# Side-chain replacements in a minibinder for inorganic pyrophosphatase

The target is inorganic pyrophosphatase from Buchnera aphidicola subsp. Schizaphis graminum.

Target sequence: MNLNLIKAGNNIPSDIYVIIEISSNSSPIKYEVDKQSGVLFVDRFIPTPMFYPCNYGYINETLSLDGDPLDVLVPSPYPIQSNVVINCKPVGILKMHDESGNDAKIIAVPNDKVSKEYENINDISDISELLKKQISHFFQYYKTLEKEKWVEIIGWGDHHEAKLEIKNSYDRAKKNTSLK

Starting binder sequence: GKLSDEQLVAKRLAYHRMIKVLLKMGKVDGKSGKEMHGIARQLVATLKAAETASAKEKAALHDKYVADLKGKMPKAAPADMEEFERNLEVALQ

Predicted complex (target, then binder):
């Protein structure tokens, strides 16, 4: 399977495809898809004994301000396997910065094509307070035992901010395609 | 208040630019990861305080953080500090 052929979605920024790298409740192994080969690589072993609170992946055909595809967190009723694509709608954005710069994670839920369970989840205010705290806690601390690494959480943004980030990252990738 | 799409994008870009120059200044000054973490934590505290602040209070928050940062970054290039100051002003809007 060539993940490079997966488009960003059916209707950017509202209808997105998320390529899952790390399954929810996973051990602290940072898996990353090698975008050229489509093969899942171990980036590193995270020394903090914390599991991932959500499925974690990216939107192909996007370029964040950090130079990588835009990251996405996907809550779901069951863990989603790595190297699969799920059709989602964005509902919010977690903003942070770390030792490498500014960072952001889109939060998106399965859309109605995948499950009607999320039809009334349309904004960050519809996501449980406990889940938001678990996500923030994970990213604040998951690097705390690594030398010279840190994270500070700025806060949550709503679905409108999330859609702006997706749209801008999609447009940026289109502008930079010919420079490869 | 509600920001326009253009204001939200400008604020997002200001965040990106100010963090890049902050990390650059920290490297020039030889700051450790622990020291940079403390600086970043105080920046986030400043940003959060601004969310409910008047324009006058935002200016005071800006000036306080910048004064503290100048004390911590004696080797920083003046042009870099000026870039940080400009982007912090936009980020606090």
């Amino acid at each position: 399977m060539n993940l490079n052929l997966i488009k960003a979605g059916n209707n950017i920024p509202s209808d997105i495809y998320v390529i899952i790298e790390i399954s929810s409740n996973s051990s602290p192994i940072k898996y990353e898809v090698d975008k050229q080969s489509g093969v899942l690589f171990v980036d590193r072993f995270i020394p903090t004994p914390m599991f991932y609170p959500c499925n974690y992946g990216y939107i192909n055909e996007t370029l964040s301000l950090d130079g990588d595809p835009l990251d996405v967190l996907v809550p779901s009723p069951y863990p989603i396997q790595s190297n699969v694509v799920i059709n989602c709608k964005p509902v919010g954005i977690l903003k942070m910065h770390d030792e490498s710069g500014n960072d952001a994670k889109i939060i998106a839920v399965p859309n109605d094509k995948v499950s009607k369970e999320y039809e009334n989840i349309n904004d960050i205010s519809d996501i449980s307070e406990l889940l938001k705290k678990q996500i923030s806690h994970f990213f604040q601390y998951y690097k705390t035992l690594e030398k010279e690494k840190w994270v500070e959480i700025i806060g949550w943004g709503d679905h409108h901010e999330a859609k702006l980030e997706i749209k801008n990252s999609y447009d940026r990738a289109k502008k930079n395609t010919s420079l490869k | 208040g509600k920001l326009s799409d253009e204001q939200l994008v400008a604020k997002r870009l200001a965040y990106h630019r100010m963090i890049k120059v902050l990390l650059k200044m920290g490297k020039v000054d030889g700051k450790s990861g622990k020291e940079m973490h403390g600086i970043a934590r105080q920046l986030v505290a400043t940003l959060k305080a601004a969310e409910t602040a008047s324009a006058k209070e935002k200016a005071a928050l800006h000036d306080k953080y910048v004064a503290d940062l100048k004390g911590k970054m004696p080797k920083a290039a003046p042009a870099d500090m000026e870039e940080f100051e400009r982007n912090l002003e936009v980020a606090l809007q």

All structures and binding effects described here are computed predictions, not measurements.

## What does R to K at position 41 do?

The replacement is predicted to be harmless, with no gain, so the starting binder remains the parent sequence. On the binder's second helix, R41 forms a salt bridge with target E152. Lysine keeps the positive charge and still touches E152 without bridging to it, which suggests that this salt bridge is dispensable.

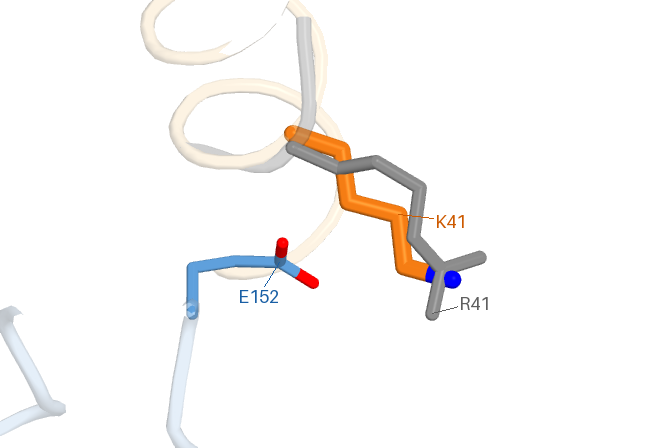
R to K at position 41 beside target E152, with the old side chain gray, the new one orange and the target blue. In every panel, a dashed line is a polar contact in that particular model; only those that persist from model to model count as bonds in the text.

## How do L to E at position 13 and L to I at position 23 fare?

The modelled interaction stays about the same, and neither replacement is kept. On the binder's first helix, E13 largely gives up leucine's contact with target L65, while I23 holds target S100 but loses E99. New hydrogen bonds from binder H16 and K20 to the target backbone may compensate.

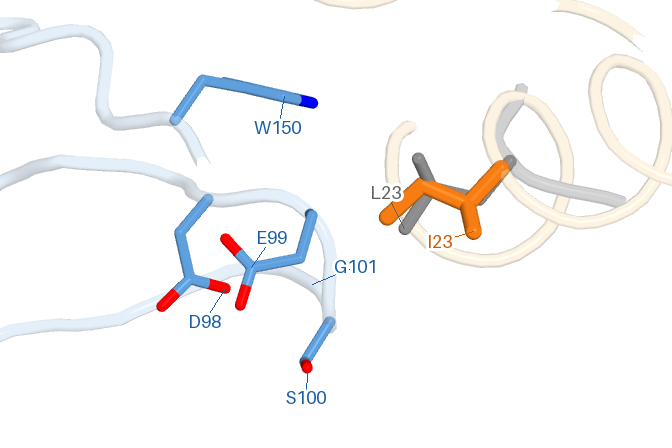
L to I at position 23, with target E99, S100 and W150.

## What follows from L to M at position 13 and M to V at position 36?

The pair is predicted to destabilize the complex and is dropped. Binder M13 still meets target L65, and V36 still meets target W150, though binder A40 loses target H97. Valine is shorter than methionine and less suited to a helix, but the contacts offer no clear explanation.

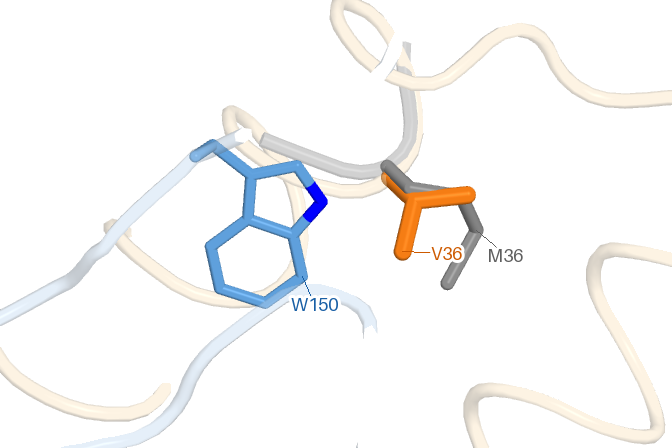
M to V at position 36, next to target W150.

## What about L to Y at position 23 with H to I at position 37?

The modelled interaction gets much weaker, so the parent sequence stands. Isoleucine stays against target W150 but cannot make the hydrogen bond that binder H37 gives to target E152. Binder Y23 leaves the target's E99 and S100 to bond with W150, and binder G33, M36 and A40 all lose contacts. Either replacement could be unsettling the second helix.

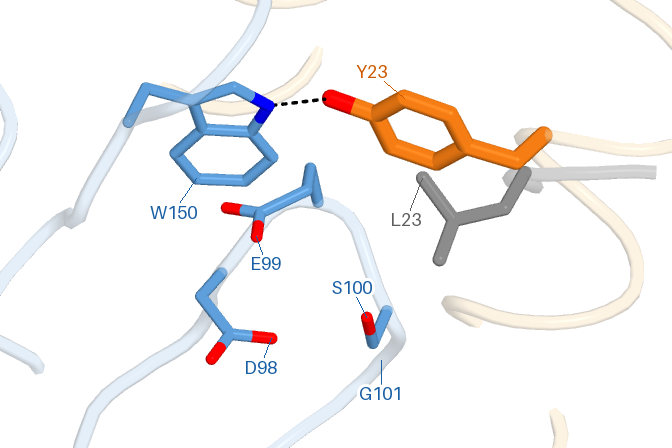
L to Y at position 23, with target E99, S100 and W150.

## How does the complex respond to L to H at position 23 and H to R at position 37?

This design is predicted to be tolerated, without displacing the parent sequence. Binder H23 hydrogen-bonds to target H97 and the backbone of E99. Binder R37 lies against target W150 and forms a salt bridge with E152, so arginine appears able to fill both the packing and polar roles of histidine.

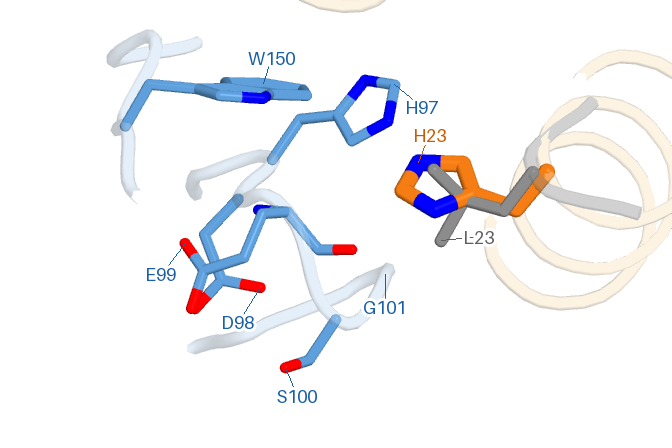
L to H at position 23, among target H97, E99 and W150.

## What happens with R to H at position 12 and H to I at position 37?

Together they are predicted to be severely damaging and are set aside. The binder can no longer be placed reliably, so its new contacts are unknown. In the parent sequence, R12 bonds to target N102 and E165, and H37 to target E152. Removing polar anchors from both helices at once is a plausible cause.

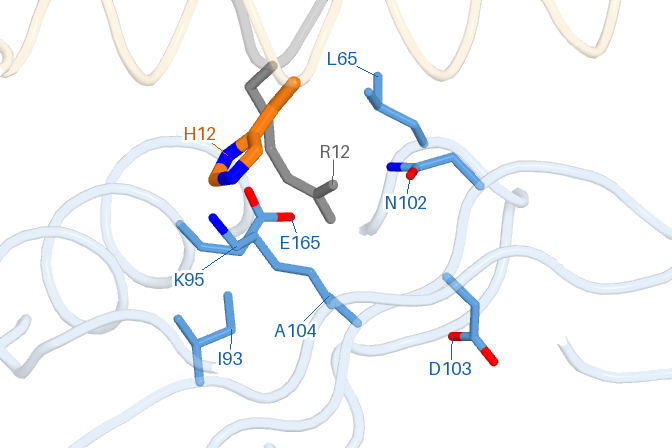
R to H at position 12, with target L65, N102 and E165.

## What is the effect of H to Y at position 37 and A to Y at position 40?

The modelled interaction becomes far weaker, and the parent sequence is retained. Both tyrosines preserve their positions' contacts, including the hydrogen bond to target E152. However, binder L23 loses target E99 and S100, and binder G33 loses its backbone bond to target E148. The added bulk may prevent the surrounding surfaces from meeting.

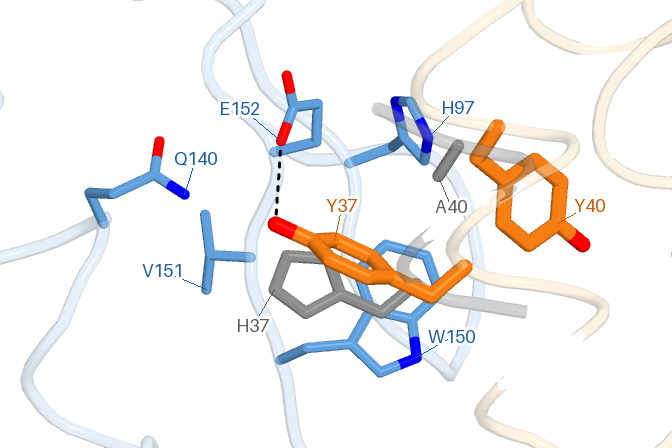
H to Y at position 37 and A to Y at position 40, with target H97, W150 and E152.

## What does I to M at position 19 change?

It is predicted to stabilize the complex, and this design becomes the parent sequence. On the first helix, M19 keeps isoleucine's contacts with target H97 and G101 and also reaches N102, although binder A40 loses H97. A longer, more flexible side chain probably follows this target loop more closely.

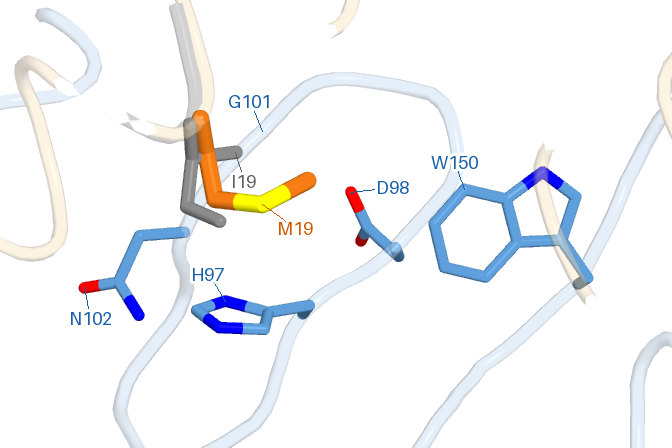
I to M at position 19, with target H97, G101 and N102.

## How do L to M at position 8 and M to T at position 19 compare?

The modelled interaction gets stronger, and both replacements enter the parent sequence. Binder M8 keeps target L164 but leaves E161. Binder T19 retains methionine's contacts and adds a hydrogen bond to the backbone of target N102, while binder Y15 gains one to target H97. These bonds may help, but neither replacement can be credited alone.

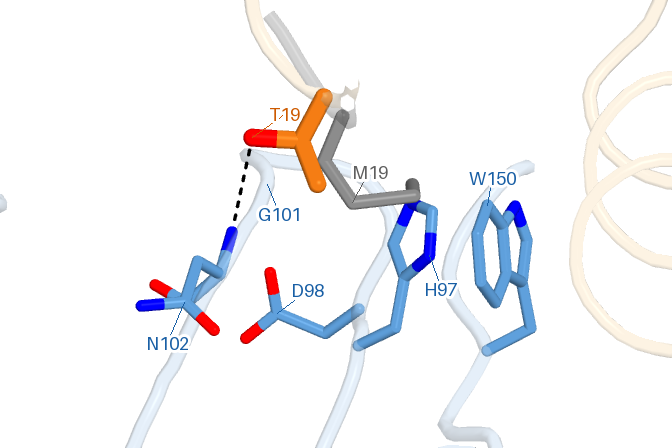
M to T at position 19, with target H97, G101 and N102.

## What comes of D to L at position 5 and R to F at position 12?

The pair is predicted to be very harmful and is discarded. No dependable bound arrangement emerges. In the parent sequence, D5 hydrogen-bonds to target H160, and R12 engages target N102 and E165. Leucine and phenylalanine side chains cannot supply those polar links, which may leave the first helix poorly anchored.

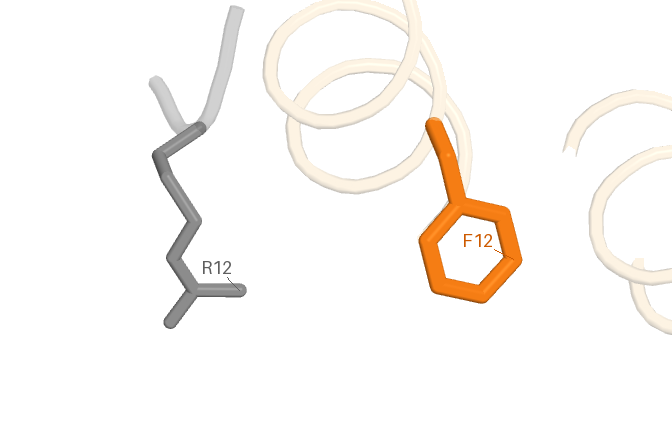
R to F at position 12, with the old binder laid onto the new pose and no target residue near enough to draw.

## What does G to K at position 33 do?

The modelled interaction probably gets weaker, so glycine stays. Near the start of the second helix, the backbone of binder G33 hydrogen-bonds to target E148 and W150, whereas K33 only grazes them. Having no side chain may be what lets glycine bring the backbone so close.

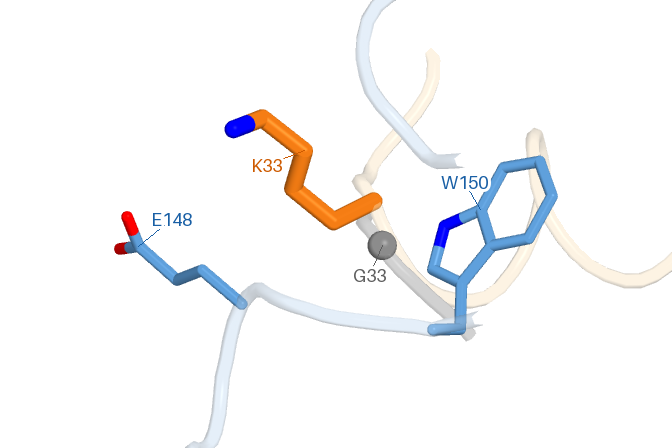
G to K at position 33, beside target E148 and W150.

## How do D to V at position 5 and R to H at position 41 fare?

They are predicted to destabilize the complex greatly, and neither is kept. Binder V5 still touches target L164 but loses the hydrogen bond to H160, and binder M8 comes off L164. Binder H41 replaces the salt bridge to target E152 with a hydrogen bond. Since lysine loses that bridge at no predicted cost, the cause may be the loss of D5, of positive charge at position 41, or both.

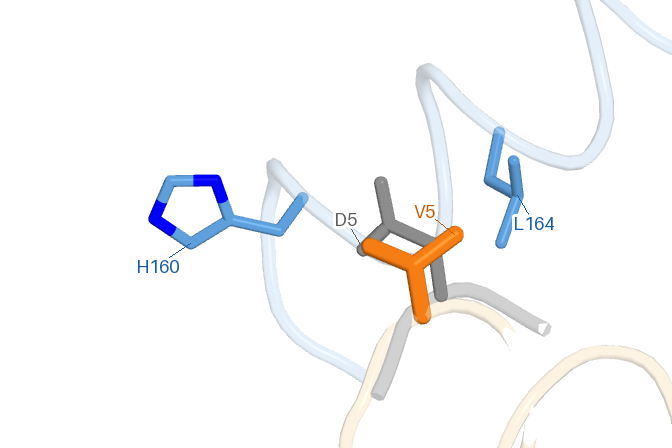
D to V at position 5, with target H160 and L164.

## What about S to Y at position 32 with K to V at position 48?

This design is predicted to be harmful, leaving the parent sequence in place. Binder position 32, in a loop, only brushes target E148 before and after, and position 48 remains marginal near target I154. Farther away, binder Y15 loses target H97 and binder T19 loses packing against target N102. The effect may be indirect, as the local contacts do not explain it.

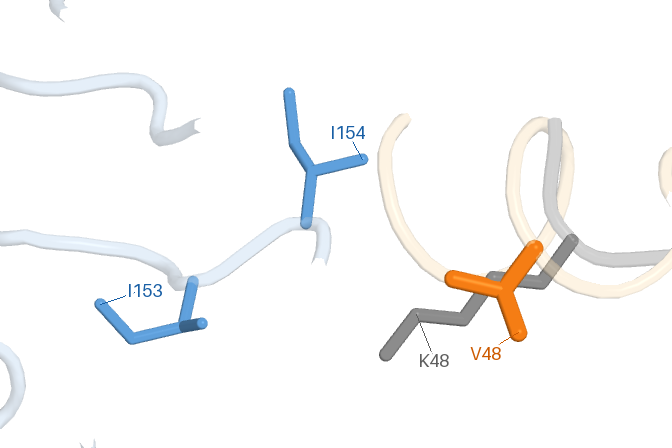
K to V at position 48, with target I153 and I154.

## What follows from M to V at position 8 and H to L at position 16?

A much weaker modelled interaction results, and both replacements are dropped. Binder V8 touches target E161 and L164, and L16 keeps histidine's contacts with target L65 and N102. Yet binder Y15 loses target H97 and I154. The first helix may sit differently, at a cost that a new salt bridge from binder K20 to target D66 does not repay.

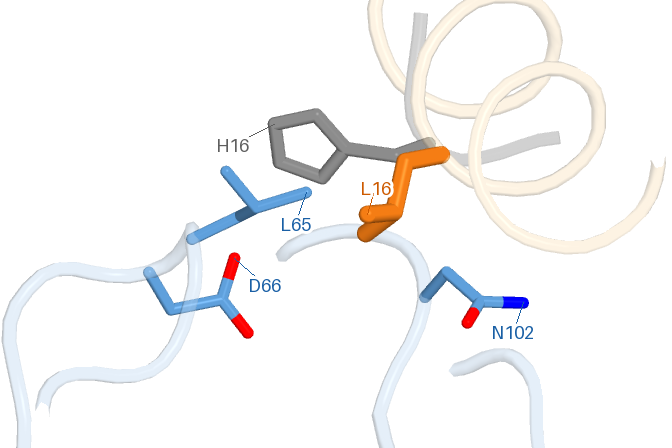
H to L at position 16, with target L65, D66 and N102.

## What happens with R to S at position 12 and H to R at position 37?

The combination is predicted to be damaging and is not carried forward. The short binder S12 loses arginine's hydrogen bond to target N102 and its salt bridge with E165. Binder R37 keeps target W150 and forms a salt bridge with E152. Because R37 appears in an earlier design predicted to be tolerated, losing R12 is the likelier cause, though it is not tested alone.

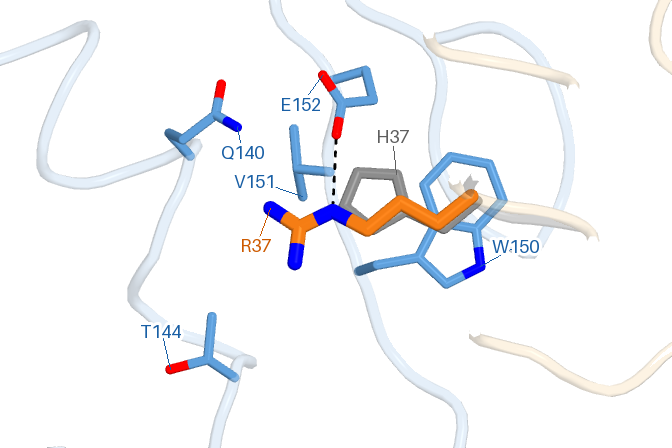
H to R at position 37, with target W150 and E152.

## What is the effect of Y to D at position 15 and T to M at position 19?

The pair is predicted to be advantageous and joins the parent sequence. On the first helix, D15 gives up tyrosine's packing against target N102 and I154 but hydrogen-bonds to N102 as well as H97. Binder M19 keeps target H97 and G101 while losing threonine's bond to the N102 backbone, and binder L43 and V44 now reach H97. Aspartate may take over threonine's polar role, but the contributions cannot be separated.

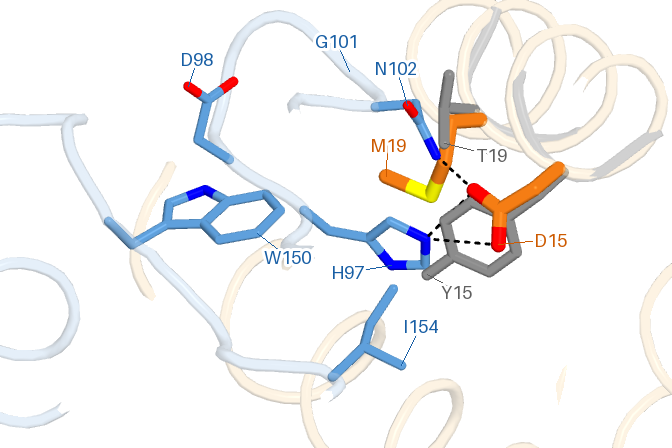
Y to D at position 15 and T to M at position 19, with target H97, G101, N102 and I154.

## What does D to K at position 15 change?

The modelled interaction gets weaker, so aspartate stays. Binder K15 loses the hydrogen bonds to target H97 and N102 and brings a positive charge close to target K95. Both the missing bonds and charge repulsion probably contribute.

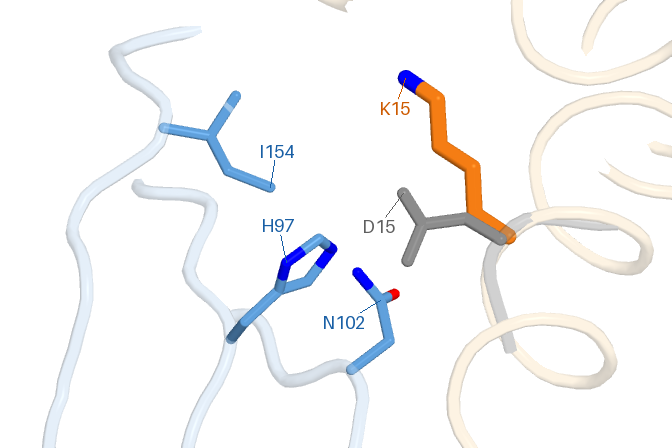
D to K at position 15, with target H97, N102 and I154.

## Which design comes out best, and what does this target want?

The best design differs from the start by L to M at position 8, Y to D at position 15 and I to M at position 19. Its modelled interaction is far stronger than the starting binder's, and its interface is predicted with confidence.

Final binder sequence: GKLSDEQMVAKRLADHRMMKVLLKMGKVDGKSGKEMHGIARQLVATLKAAETASAKEKAALHDKYVADLKGKMPKAAPADMEEFERNLEVALQ

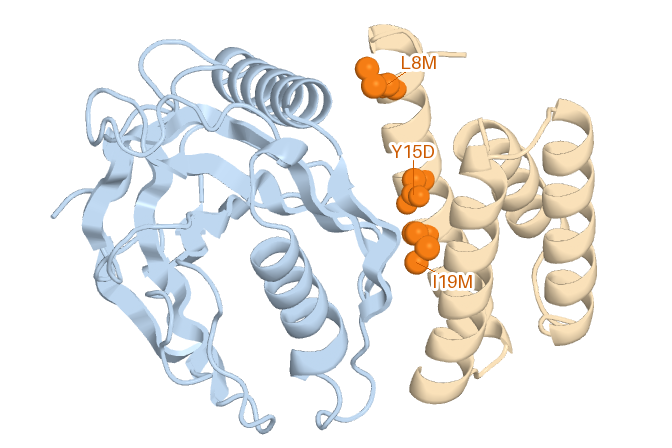
The whole final complex, with the target pale blue, the binder pale orange and side chains that differ from the start as orange spheres.

On the binder's first helix, the predictions favor polar anchors: D5 for target H160, R12 for target N102 and E165, and a hydrogen-bonding residue such as D15 for target H97. Flexible nonpolar side chains fill in around them, with M8 against target L164 and M19 against target H97 and G101. Threonine also serves at position 19, while positions 13 and 23 accept some variation.

On the second helix, they favor glycine at position 33, and histidine or arginine at position 37 to lie on target W150 while bonding to E152. A small residue at position 40, arginine or lysine at position 41, and the nonpolar L43 and V44 against target H97 complete this face.

The predictions argue against removing the polar anchors at binder positions 5, 12 and 37, putting lysine at position 15 or probably 33, and crowding positions 37 and 40 with tyrosines. They also favor leaving H16 and M36 alone. Apart from the lysine results, these cautions rest on paired replacements, so each position's share remains uncertain.